A binder for this site on the YopX protein domain-containing protein from Flavobacterium must satisfy two kinds of surface at once: strands that expose hydrophobic side chains among charged ones, and a loop rich in carboxylates.

The target sequence is: MSKSFTSKRKFRVWIYTPSHKTLIIRSEKQYHDVDYYVAKYDDPEITIDLEFTGVNFISVPEYFNEITIKKIGDKFIFNDNENWFVEAFSCVVGKSNWNYNQDVFSGLKYNDSIVIK

The starting antibody Fv is: VH: QVQLQQSGPRLVRPSQTLSLTCAISGDSATSSFIYWSWIRQSPSRGLEWLGRTSFGFPDNNYYAVSVKSRITVNPDTSRNQFTLQLNSVTPEDTALYYCARSSSADPDSYDFAYWGQGTLVTVSS VL: QSALTQPASVSGSPGQSITISCTGTSSDIGSYDQVSWYQQHPDKAPKVLLYDVSKRPSGVSSRFSGSKSGNTASLTISGLQAEDQADYHCSSRAGPRGWVFGGGTKLTVL

The predicted pose of the binder on its target:
């Protein structure tokens, strides 16, 4: 029984750190990644991060107009597209009030998070 | 499974404050990824969404324009519950009040999937 | 006045199909796919029949189907049964953080 996460917000590849094997795909608050349609549905004042750890392979576009993420085996599949995936140990979806210069590498904690399993 | 249990007085005098409580049981009740709402129902207006909150974030409340000036919805994470306060009530606020889970970011999640049992509140002198 | 307009009542005989409309604006149904339908029997809370226009929760009969076009959503009940006699409500997202409901439709099964 896999969990998934769905959001109508736009997401973009924000950073990958090879030394930590960590990929962050971010939806930035306050109209950076929140357009008219996303603002009508999701919290526009919240930054949402997809944090992948133990990353072995990345096969995703730089930008998504919306997402659904589902774990199948060791892969996190985006938008039911077998060609769009991150192979990683874990995926955490984190909500925060962070600005563009704040992330998990700044020693900050998410206000809330869920694990995609 | 999510279960919602409502409590509060059923008779309120005009100009007073209507206060209701919704107790939540089940997994992820306090997650900010889940939104909780108050809805009321009357014969003349049908179902009317009043406002929503979530746990875990400050200022994560949003209210319907029609009641915005009189309503407060307060989450209480420590007791897994949220409250409705509607100030300055009139007989037009007489309705059957429901709490509900209004949305979640989970797959196959849907709006207003779980409802409380309902509380009929009468506003009369 | 409800934000979404539904007929006040509809009726049908067992075995027939009926359709209930829910008309909003470009600010709700016209812009959002988060459109839902609820069945409510007397003295009970509403129960979800359809979400995201046409999706059925587990356990909801395939006799219930939904669609939308422009600012109007529709619920169709095929093979009408006596237990379908109830009130039916629609809802839609109406902004980034809010919802609106229809005024409700009383279905009578004759």
């Amino acid at each position: 029984m896999s969990k998934s996460f769905t959001s109508k917000r736009k997401f973009r590849v924000w950073i990958y750190t090879p030394s930590h094997k960590t990929l962050i795909i971010r939806s930035e608050k306050q109209y950076h990644d929140v357009d008219y349609y996303v603002a009508k549905y999701d919290d526009p004042e919240i930054t949402i991060d997809l944090e992948f750890t133990g990353v072995n392979f990345i096969s995703v576009p730089e930008y998504f107009n919306e997402i659904t993420i589902k774990k199948i085996g060791d892969k996190f599949i985006f938008n039911d597209n077998e060609n769009w995936f991150v192979e990683a140990f874990s995926c955490v979806v984190g909500k925060s009030n962070w600005n563009y210069n704040q992330d998990v590498f700044s020693g900050l904690k998410y206000n809330d998070s869920i694990v995609i399993k | 499974q999510v279960q919602l249990q409502q409590s509060g007085p059923r008779l309120v005098r005009p100009s007073q404050t209507l206060s209701l409580t919704c107790a939540i049981s089940g997994d992820s009740a306090t997650s900010s990824f889940i939104y909780w709402s108050w809805i009321r129902q009357s014969p003349s207006r049908g179902l009317e969404w009043l406002g929503r909150t979530s746990f875990g974030f400050p200022d994560n409340n949003y209210y319907a324009v029609s009641v915005k000036s009189r309503i407060t919805v307060n989450p209480d994470t420590s007791r897994n519950q949220f409250t409705l306060q509607l100030n300055s009530v009139t007989p037009e606020d007489t309705a059957l009040y429901y709490c509900a889970r209004s949305s979640s970011a989970d797959p196959d999640s849907y709006d207003f999937a779980y409802w409380g049992q309902g509380t009929l509140v009468t506003v009369s002198s | 006045q409800s934000a979404l307009t539904q007929p006040a009542s509809v009726s049908g005989s067992p075995g027939q199909s009926i359709t209930i409309s829910c008309t909003g604006t470009s600010s709700d149904i016209g812009s959002y796919d988060q459109v839902s339908w609820y069945q409510q029997h007397p003295d009970k809370a509403p129960k979800v029949l359809l979400y995201d226009v046409s999706k059925r929760p587990s356990g909801v009969s395939s006799r219930f189907s939904g669609s939308k076009s422009g600012n109007t959503a529709s619920l169709t009940i095929s093979g009408l049964q006596a237990e379908d006699q109830a009130d039916y409500h629609c809802s839609s997202r109406a902004g980034p953080r809010g919802w609106v409901f229809g005024g409700g439709t009383k279905l009578t099964v004759l």

All structures and outcomes here are computed, so they are plausible estimates rather than measurements. Numbering is sequential along each chain. Binder residues carry VH or VL, and unprefixed residues belong to the target.

For the starting binder, VH Pro107→Phe with VL Gln34→Ser is predicted to help binding. The proline rests against Ser4, whereas the phenylalanine, in a shifted pose, reaches Ile114 and makes a main-chain hydrogen bond with Thr6. The VL change removes only a glancing contact with Lys8. The VH contacts offer the likelier explanation, though neither substitution is tested alone. Both enter the baseline, the best design so far.

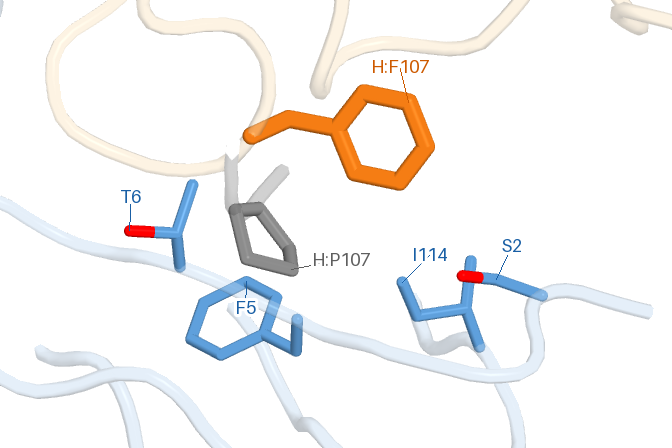
VH Pro107→Phe near Phe5, Thr6 and Ile114, with the old binder laid onto the new pose, the old side chain gray, the new orange and target residues blue. Throughout, dashed lines are the polar contacts of just the one model drawn; the text counts only contacts that most of the models share.

On this prediction, VH Tyr35→Lys, Ala105→Glu and Phe107→Ile, with VL Ser54→Asn, would make binding stronger. VH Lys35 turns a hydrogen bond to Asp43 into a salt bridge, albeit close to Lys95. VH Glu105 trades alanine's contacts with Lys8 and Tyr41 for packing against Phe5 and a salt bridge to Arg9. These charge pairs may outweigh the Thr6 and Ile114 contacts lost at VH 107, while VL 54 stays off the target. All four are carried forward.

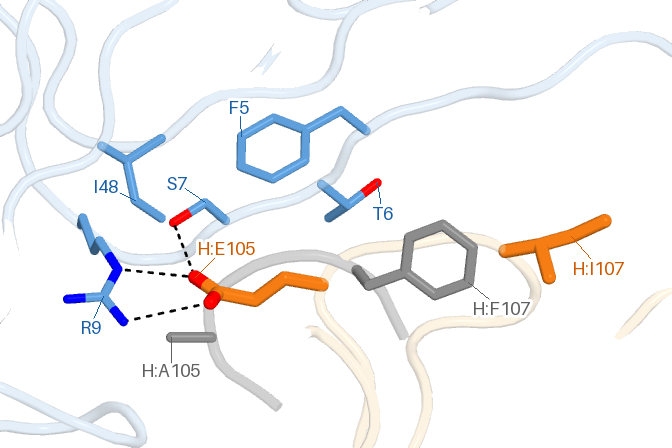
VH Ala105→Glu and Phe107→Ile near Phe5, Ser7 and Arg9, with the old binder laid onto the new pose.

In the variant with VH Lys35→Ile and Phe57→Leu plus VL Ser31→Gly and Arg93→Leu, predicted recognition is poorer. The pose moves, and salt bridges from VH 35 to Asp43 and VL 93 to Asp42 disappear. VH Phe57 in CDR-H2 spans Ile46, Lys95, Ser96, Asn97 and Asn111, but leucine reaches only Asn111 and Asp112. The baseline stands.

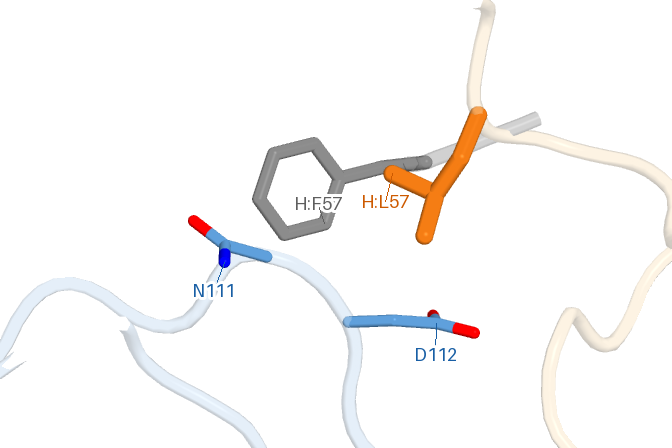
VH Phe57→Leu near Asn111 and Asp112, with the old binder laid onto the new pose.

For VH Ser32→Gln, Phe33→Val and Ser109→Asn, the computed result is a large loss relative to the baseline. No reliable pose emerges, so we know only what is at stake. In CDR-H1, VH Ser32 hydrogen-bonds to Lys95 and Asp112, and VH Phe33 nestles among Phe5, Val93, Lys95, Ser113 and Ile114; in CDR-H3, VH Ser109 meets Thr6. Valine may be too small to replace the ring.

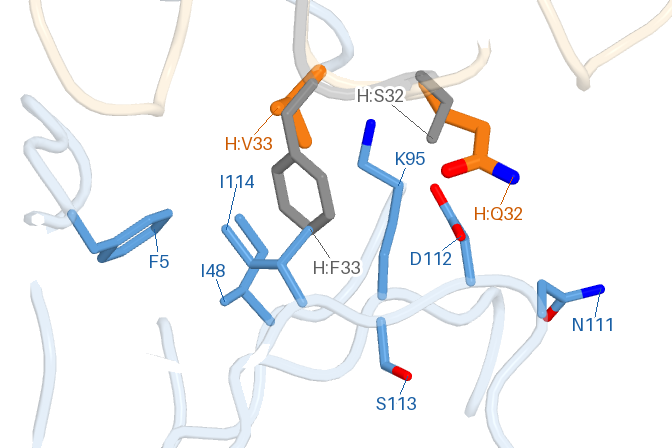
VH Phe33→Val and Ser32→Gln, laid onto the baseline pose near Phe5, Lys95, Asp112 and Ile114.

VL Arg93→Gly with Arg97→Leu is predicted to be roughly binding-neutral. In CDR-L3, the Asp42 salt bridge gives way to a backbone hydrogen bond to Tyr41, and the leucine grazes Lys40. As the pose shifts, VH Glu105 switches from Arg9 to Lys95, so gains and losses may cancel. Neither substitution is kept.

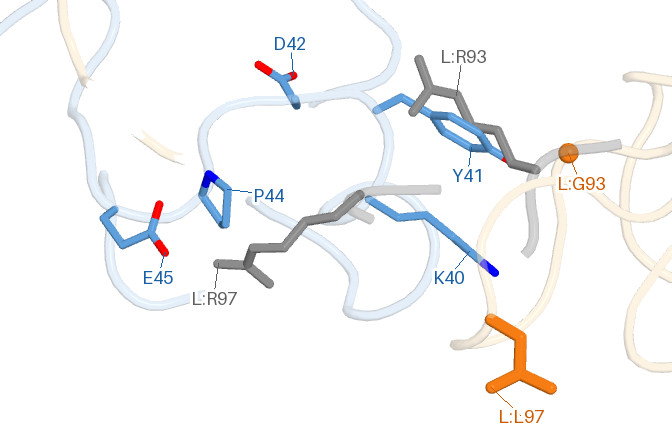
VL Arg93→Gly and Arg97→Leu near Lys40, Tyr41 and Asp42.

As modelled, VH Phe57→Tyr and Ser109→Arg with VL Tyr32→Trp and Asp52→Ser would make binding much weaker. The new tyrosine keeps only part of the phenylalanine's footprint, and VH 109 leaves Thr6. VL 32 loses its packing against Val38 and Lys40, and VL 52 its salt bridge to Lys8. The damage is too widespread to assign to one substitution.

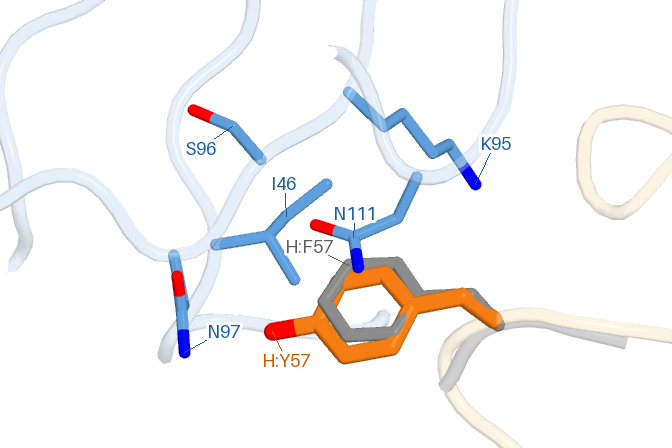
VH Phe57→Tyr near Ile46, Lys95, Ser96 and Asn111.

With VH Phe33→Glu and VL Arg93→Lys, predicted recognition is far poorer, and the binder cannot be placed with confidence. Lysine could in principle still pair with Asp42. The stronger suspect is the glutamate, since burying a carboxylate against Phe5, Val93 and Ile114 costs it its hydration.

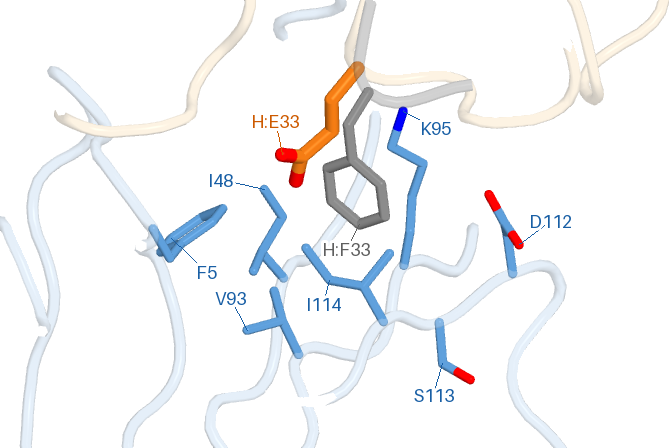
VH Phe33→Glu, laid onto the baseline pose near Phe5, Val93 and Ile114.

For VH Lys35→Arg with Phe57→Leu, the prediction is a large loss against the baseline. Arginine bridges both Asp42 and Asp43, but remains close to Lys95, and VL Arg93 loses its own bridge to Asp42. Leucine merely brushes Asn111. Exchanging partners on the acidic loop apparently does not compensate for the missing ring.

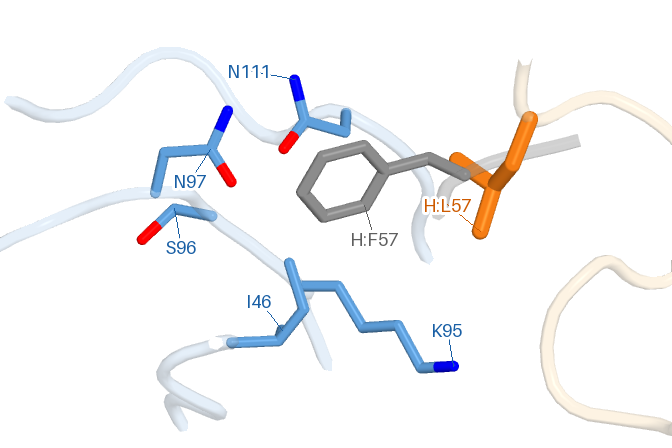
VH Phe57→Leu near Ile46, Ser96 and Asn111.

VH Glu105→Arg with VL Asp52→Ser and Arg97→Met is expected to hinder binding severely. The carboxylates that paired with Arg9 and Lys8 are both gone, and in the altered pose VH Arg105 only skims Phe5 and Ile114. VL Met97 picks up Pro44, probably a poor return for losing charge complementarity with this basic stretch.

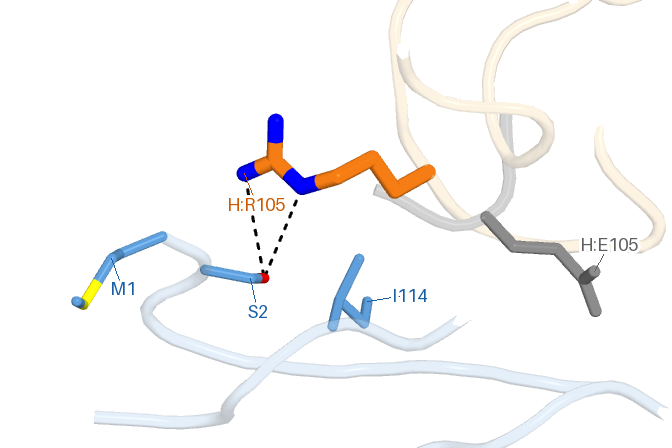
VH Glu105→Arg near Met1, Ser2 and Ile114, with the old binder laid onto the new pose.

On this prediction, VH Ser32→Tyr and Ser109→Asp would make binding far weaker. Tyrosine lies against Asp112 but loses the serine's hydrogen bonds to it and to Lys95, while VH Asp109 lets go of Thr6. A small side chain at VH 32 may be what allows the backbone to approach the strands.

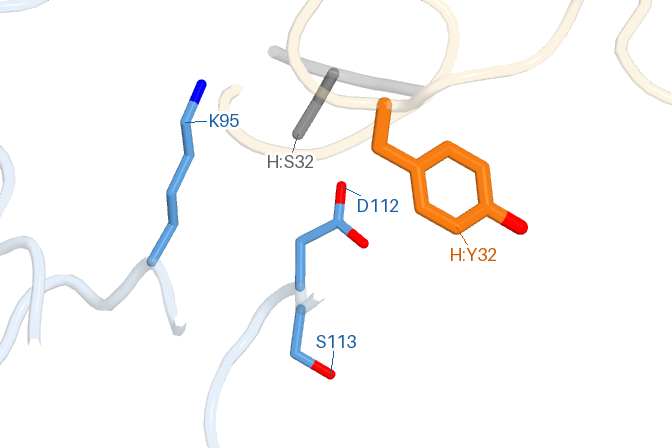
VH Ser32→Tyr near Lys95, Asp112 and Ser113.

In the VH Phe57→Leu and VL Ser31→Gly variant, modelled recognition is poorer. VL 31 has only a marginal contact with Lys40 either way, whereas leucine again forfeits the ring's broad packing. That is the likely cause, and new salt bridges elsewhere, to Lys95 and Glu45, seem not to offset it.

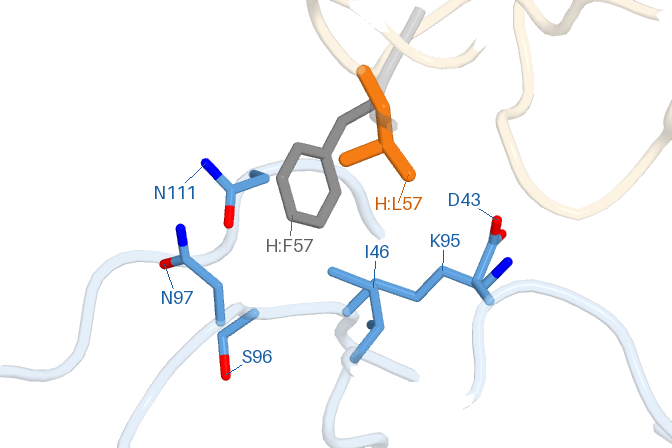
VH Phe57→Leu near Asp43, Ile46, Lys95 and Asn111.

For VH Lys35→Tyr, Glu105→Tyr and Ile107→Pro, the computed result is a gain over the baseline. VH Tyr35 gives up the Asp43 salt bridge but hydrogen-bonds to Lys95, replacing a close approach of like charges. VH Tyr105 gives up Arg9, covers both Phe5 and Ile114, and pairs its main chain with that of Thr6. VH Pro107, like the isoleucine, hardly meets Ser4. Nearby, VH Phe33 gains Ile48, and VL Tyr32 gains Tyr41 and a hydrogen bond to the Lys40 backbone. Fuller packing and less repulsion plausibly both contribute, and all three substitutions join the baseline.

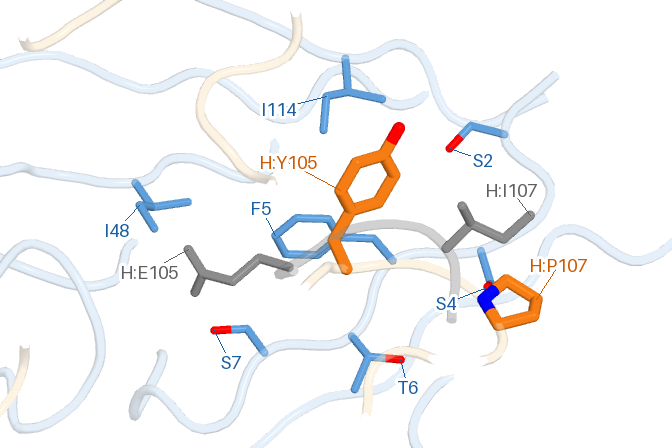
VH Glu105→Tyr and Ile107→Pro near Ser4, Phe5, Thr6 and Ile114.

VH Phe57→Leu and Tyr105→Glu with VL Ser31→Gly and Arg93→Leu are predicted to hinder binding greatly. There is no trustworthy pose to inspect, but the variant removes two rings that lay on the strands, along with the arginine that held Tyr41 and Asp42.

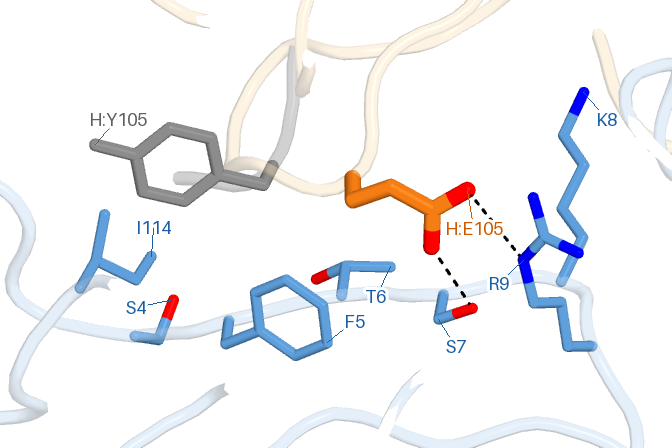
VH Tyr105→Glu near Phe5, Thr6 and Ile114.

As modelled, VH Asp106→Ser with VL Tyr32→Phe, Asp52→Glu and Arg97→Pro would make binding much weaker. VH 106 remains peripheral, and VL Glu52 keeps the Lys8 bridge. However, VL Phe32, lacking a hydroxyl, loses the bond to the Lys40 backbone and most of its packing, and VL Pro97 leaves Pro44. The pose shifts and VH Arg52 parts from Asp43, suggesting a loosened grip on the whole loop.

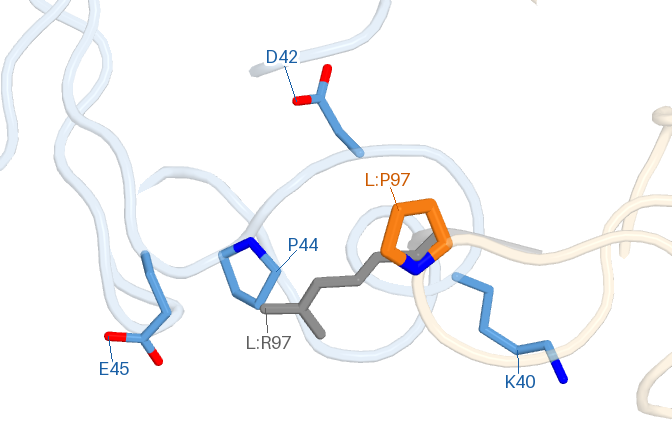
VL Arg97→Pro near Asp42, Pro44 and Glu45.

With VH Phe33→Gln and VL Pro96→Ile, predicted recognition is far poorer, and the pose is uncertain. Glutamine puts a polar amide where the ring met the hydrophobic patch. VL Pro96 had fitted against Lys40, Tyr41 and Pro44 with a main-chain bond to Asp42, so either substitution could be responsible.

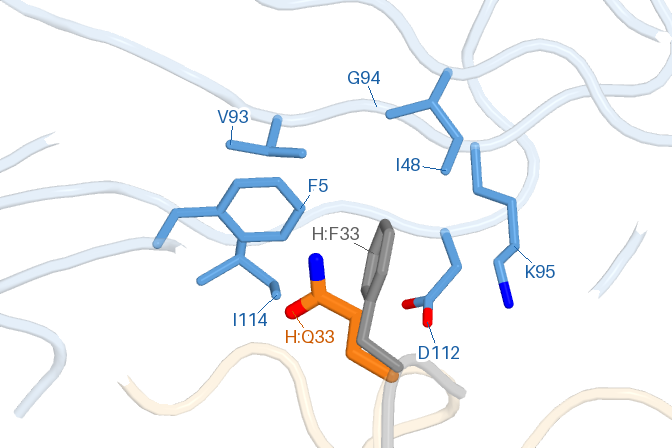
VH Phe33→Gln, laid onto the baseline pose near Phe5, Ile48, Val93 and Ile114.

For VH Asp106→Glu with VL Tyr32→Trp, the prediction is a large loss relative to the baseline. The glutamate reaches Ile114, but VH Tyr105 loses that same contact. In CDR-L1, tryptophan abandons Lys40 and Tyr41 and only grazes Ala39, so the larger ring seems a poor fit here.

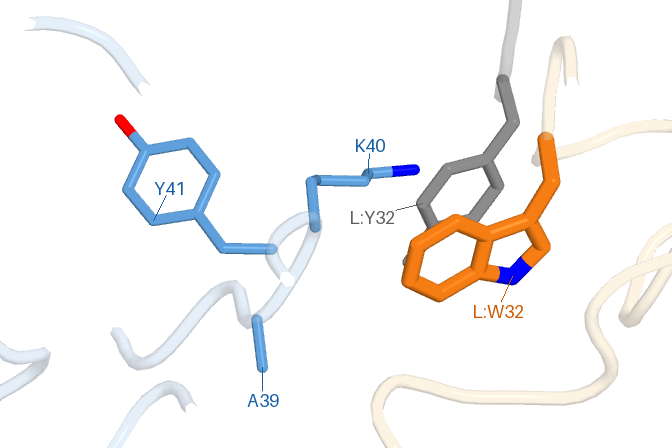
VL Tyr32→Trp near Ala39, Lys40 and Tyr41.

VH Ser104→Gln and Tyr105→Asn with VL Tyr32→Met and Pro96→Gly are expected to hinder binding severely. In a shifted pose, VH 104 stays marginal, and VH Asn105 keeps neither the ring's packing nor its Thr6 bond. VL Met32 retains only packing against Lys40, and VL Gly96 disengages. Losses on both the strands and the loop probably add up.

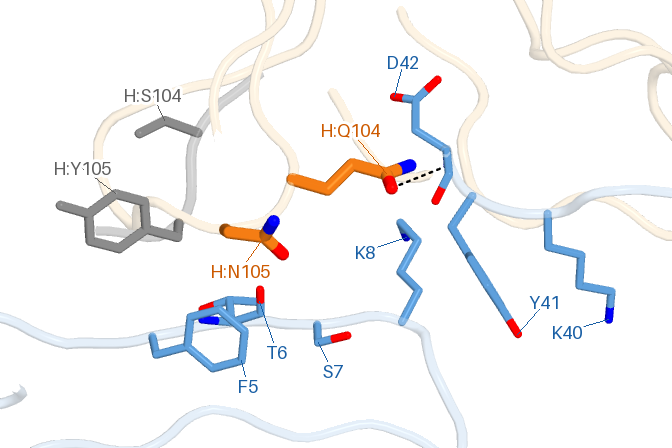
VH Tyr105→Asn and Ser104→Gln near Phe5, Thr6 and Ser7.

The best design overall is the baseline set by VH Lys35→Tyr, Glu105→Tyr and Ile107→Pro: VH: QVQLQQSGPRLVRPSQTLSLTCAISGDSATSSFIYWSWIRQSPSRGLEWLGRTSFGFPDNNYYAVSVKSRITVNPDTSRNQFTLQLNSVTPEDTALYYCARSSSYDPDSYDFAYWGQGTLVTVSS VL: QSALTQPASVSGSPGQSITISCTGTSSDIGSYDSVSWYQQHPDKAPKVLLYDVNKRPSGVSSRFSGSKSGNTASLTISGLQAEDQADYHCSSRAGPRGWVFGGGTKLTVL

Its net differences from the start are VH Ala105→Tyr, VL Gln34→Ser and VL Ser54→Asn, of which only the tyrosine makes steady target contact. Its predicted binding ranks far above that of the start, and its interface is modelled with confidence.

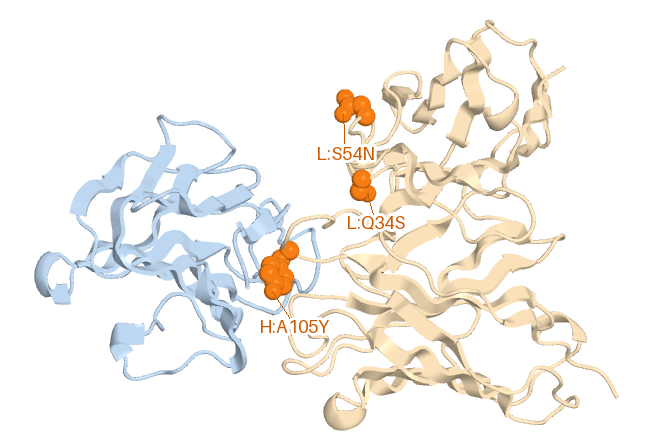
The whole final complex, with the target pale blue, the binder pale orange and side chains that differ from the start as orange spheres.

The predictions favor aromatic rings over the strands: VH Phe33 and VH Tyr105 on the patch around Phe5 and Ile114, and VH Phe57 across Ile46, Lys95, Ser96 and Asn111. Beside them, they favor a small VH Ser32 bonded to Asp112 and a neutral VH Tyr35 next to Lys95. The acidic loop is best held by VL Tyr32 and VL Pro96, which combine packing with bonds to its backbone. Salt bridges from VH Arg52 to Asp43, VL Asp52 to Lys8 and VL Arg93 to Asp42 complete the interface, though the last appears replaceable.

Because the substitutions come in groups, the cautions are inferences. The predictions disfavor small or polar residues at VH 33, leucine at VH 57, bulk at VH 32, arginine or asparagine at VH 105, and replacements for VL Tyr32 or VL Pro96. On this surface, an added charge pair is not expected to make up for a lost, well-seated ring.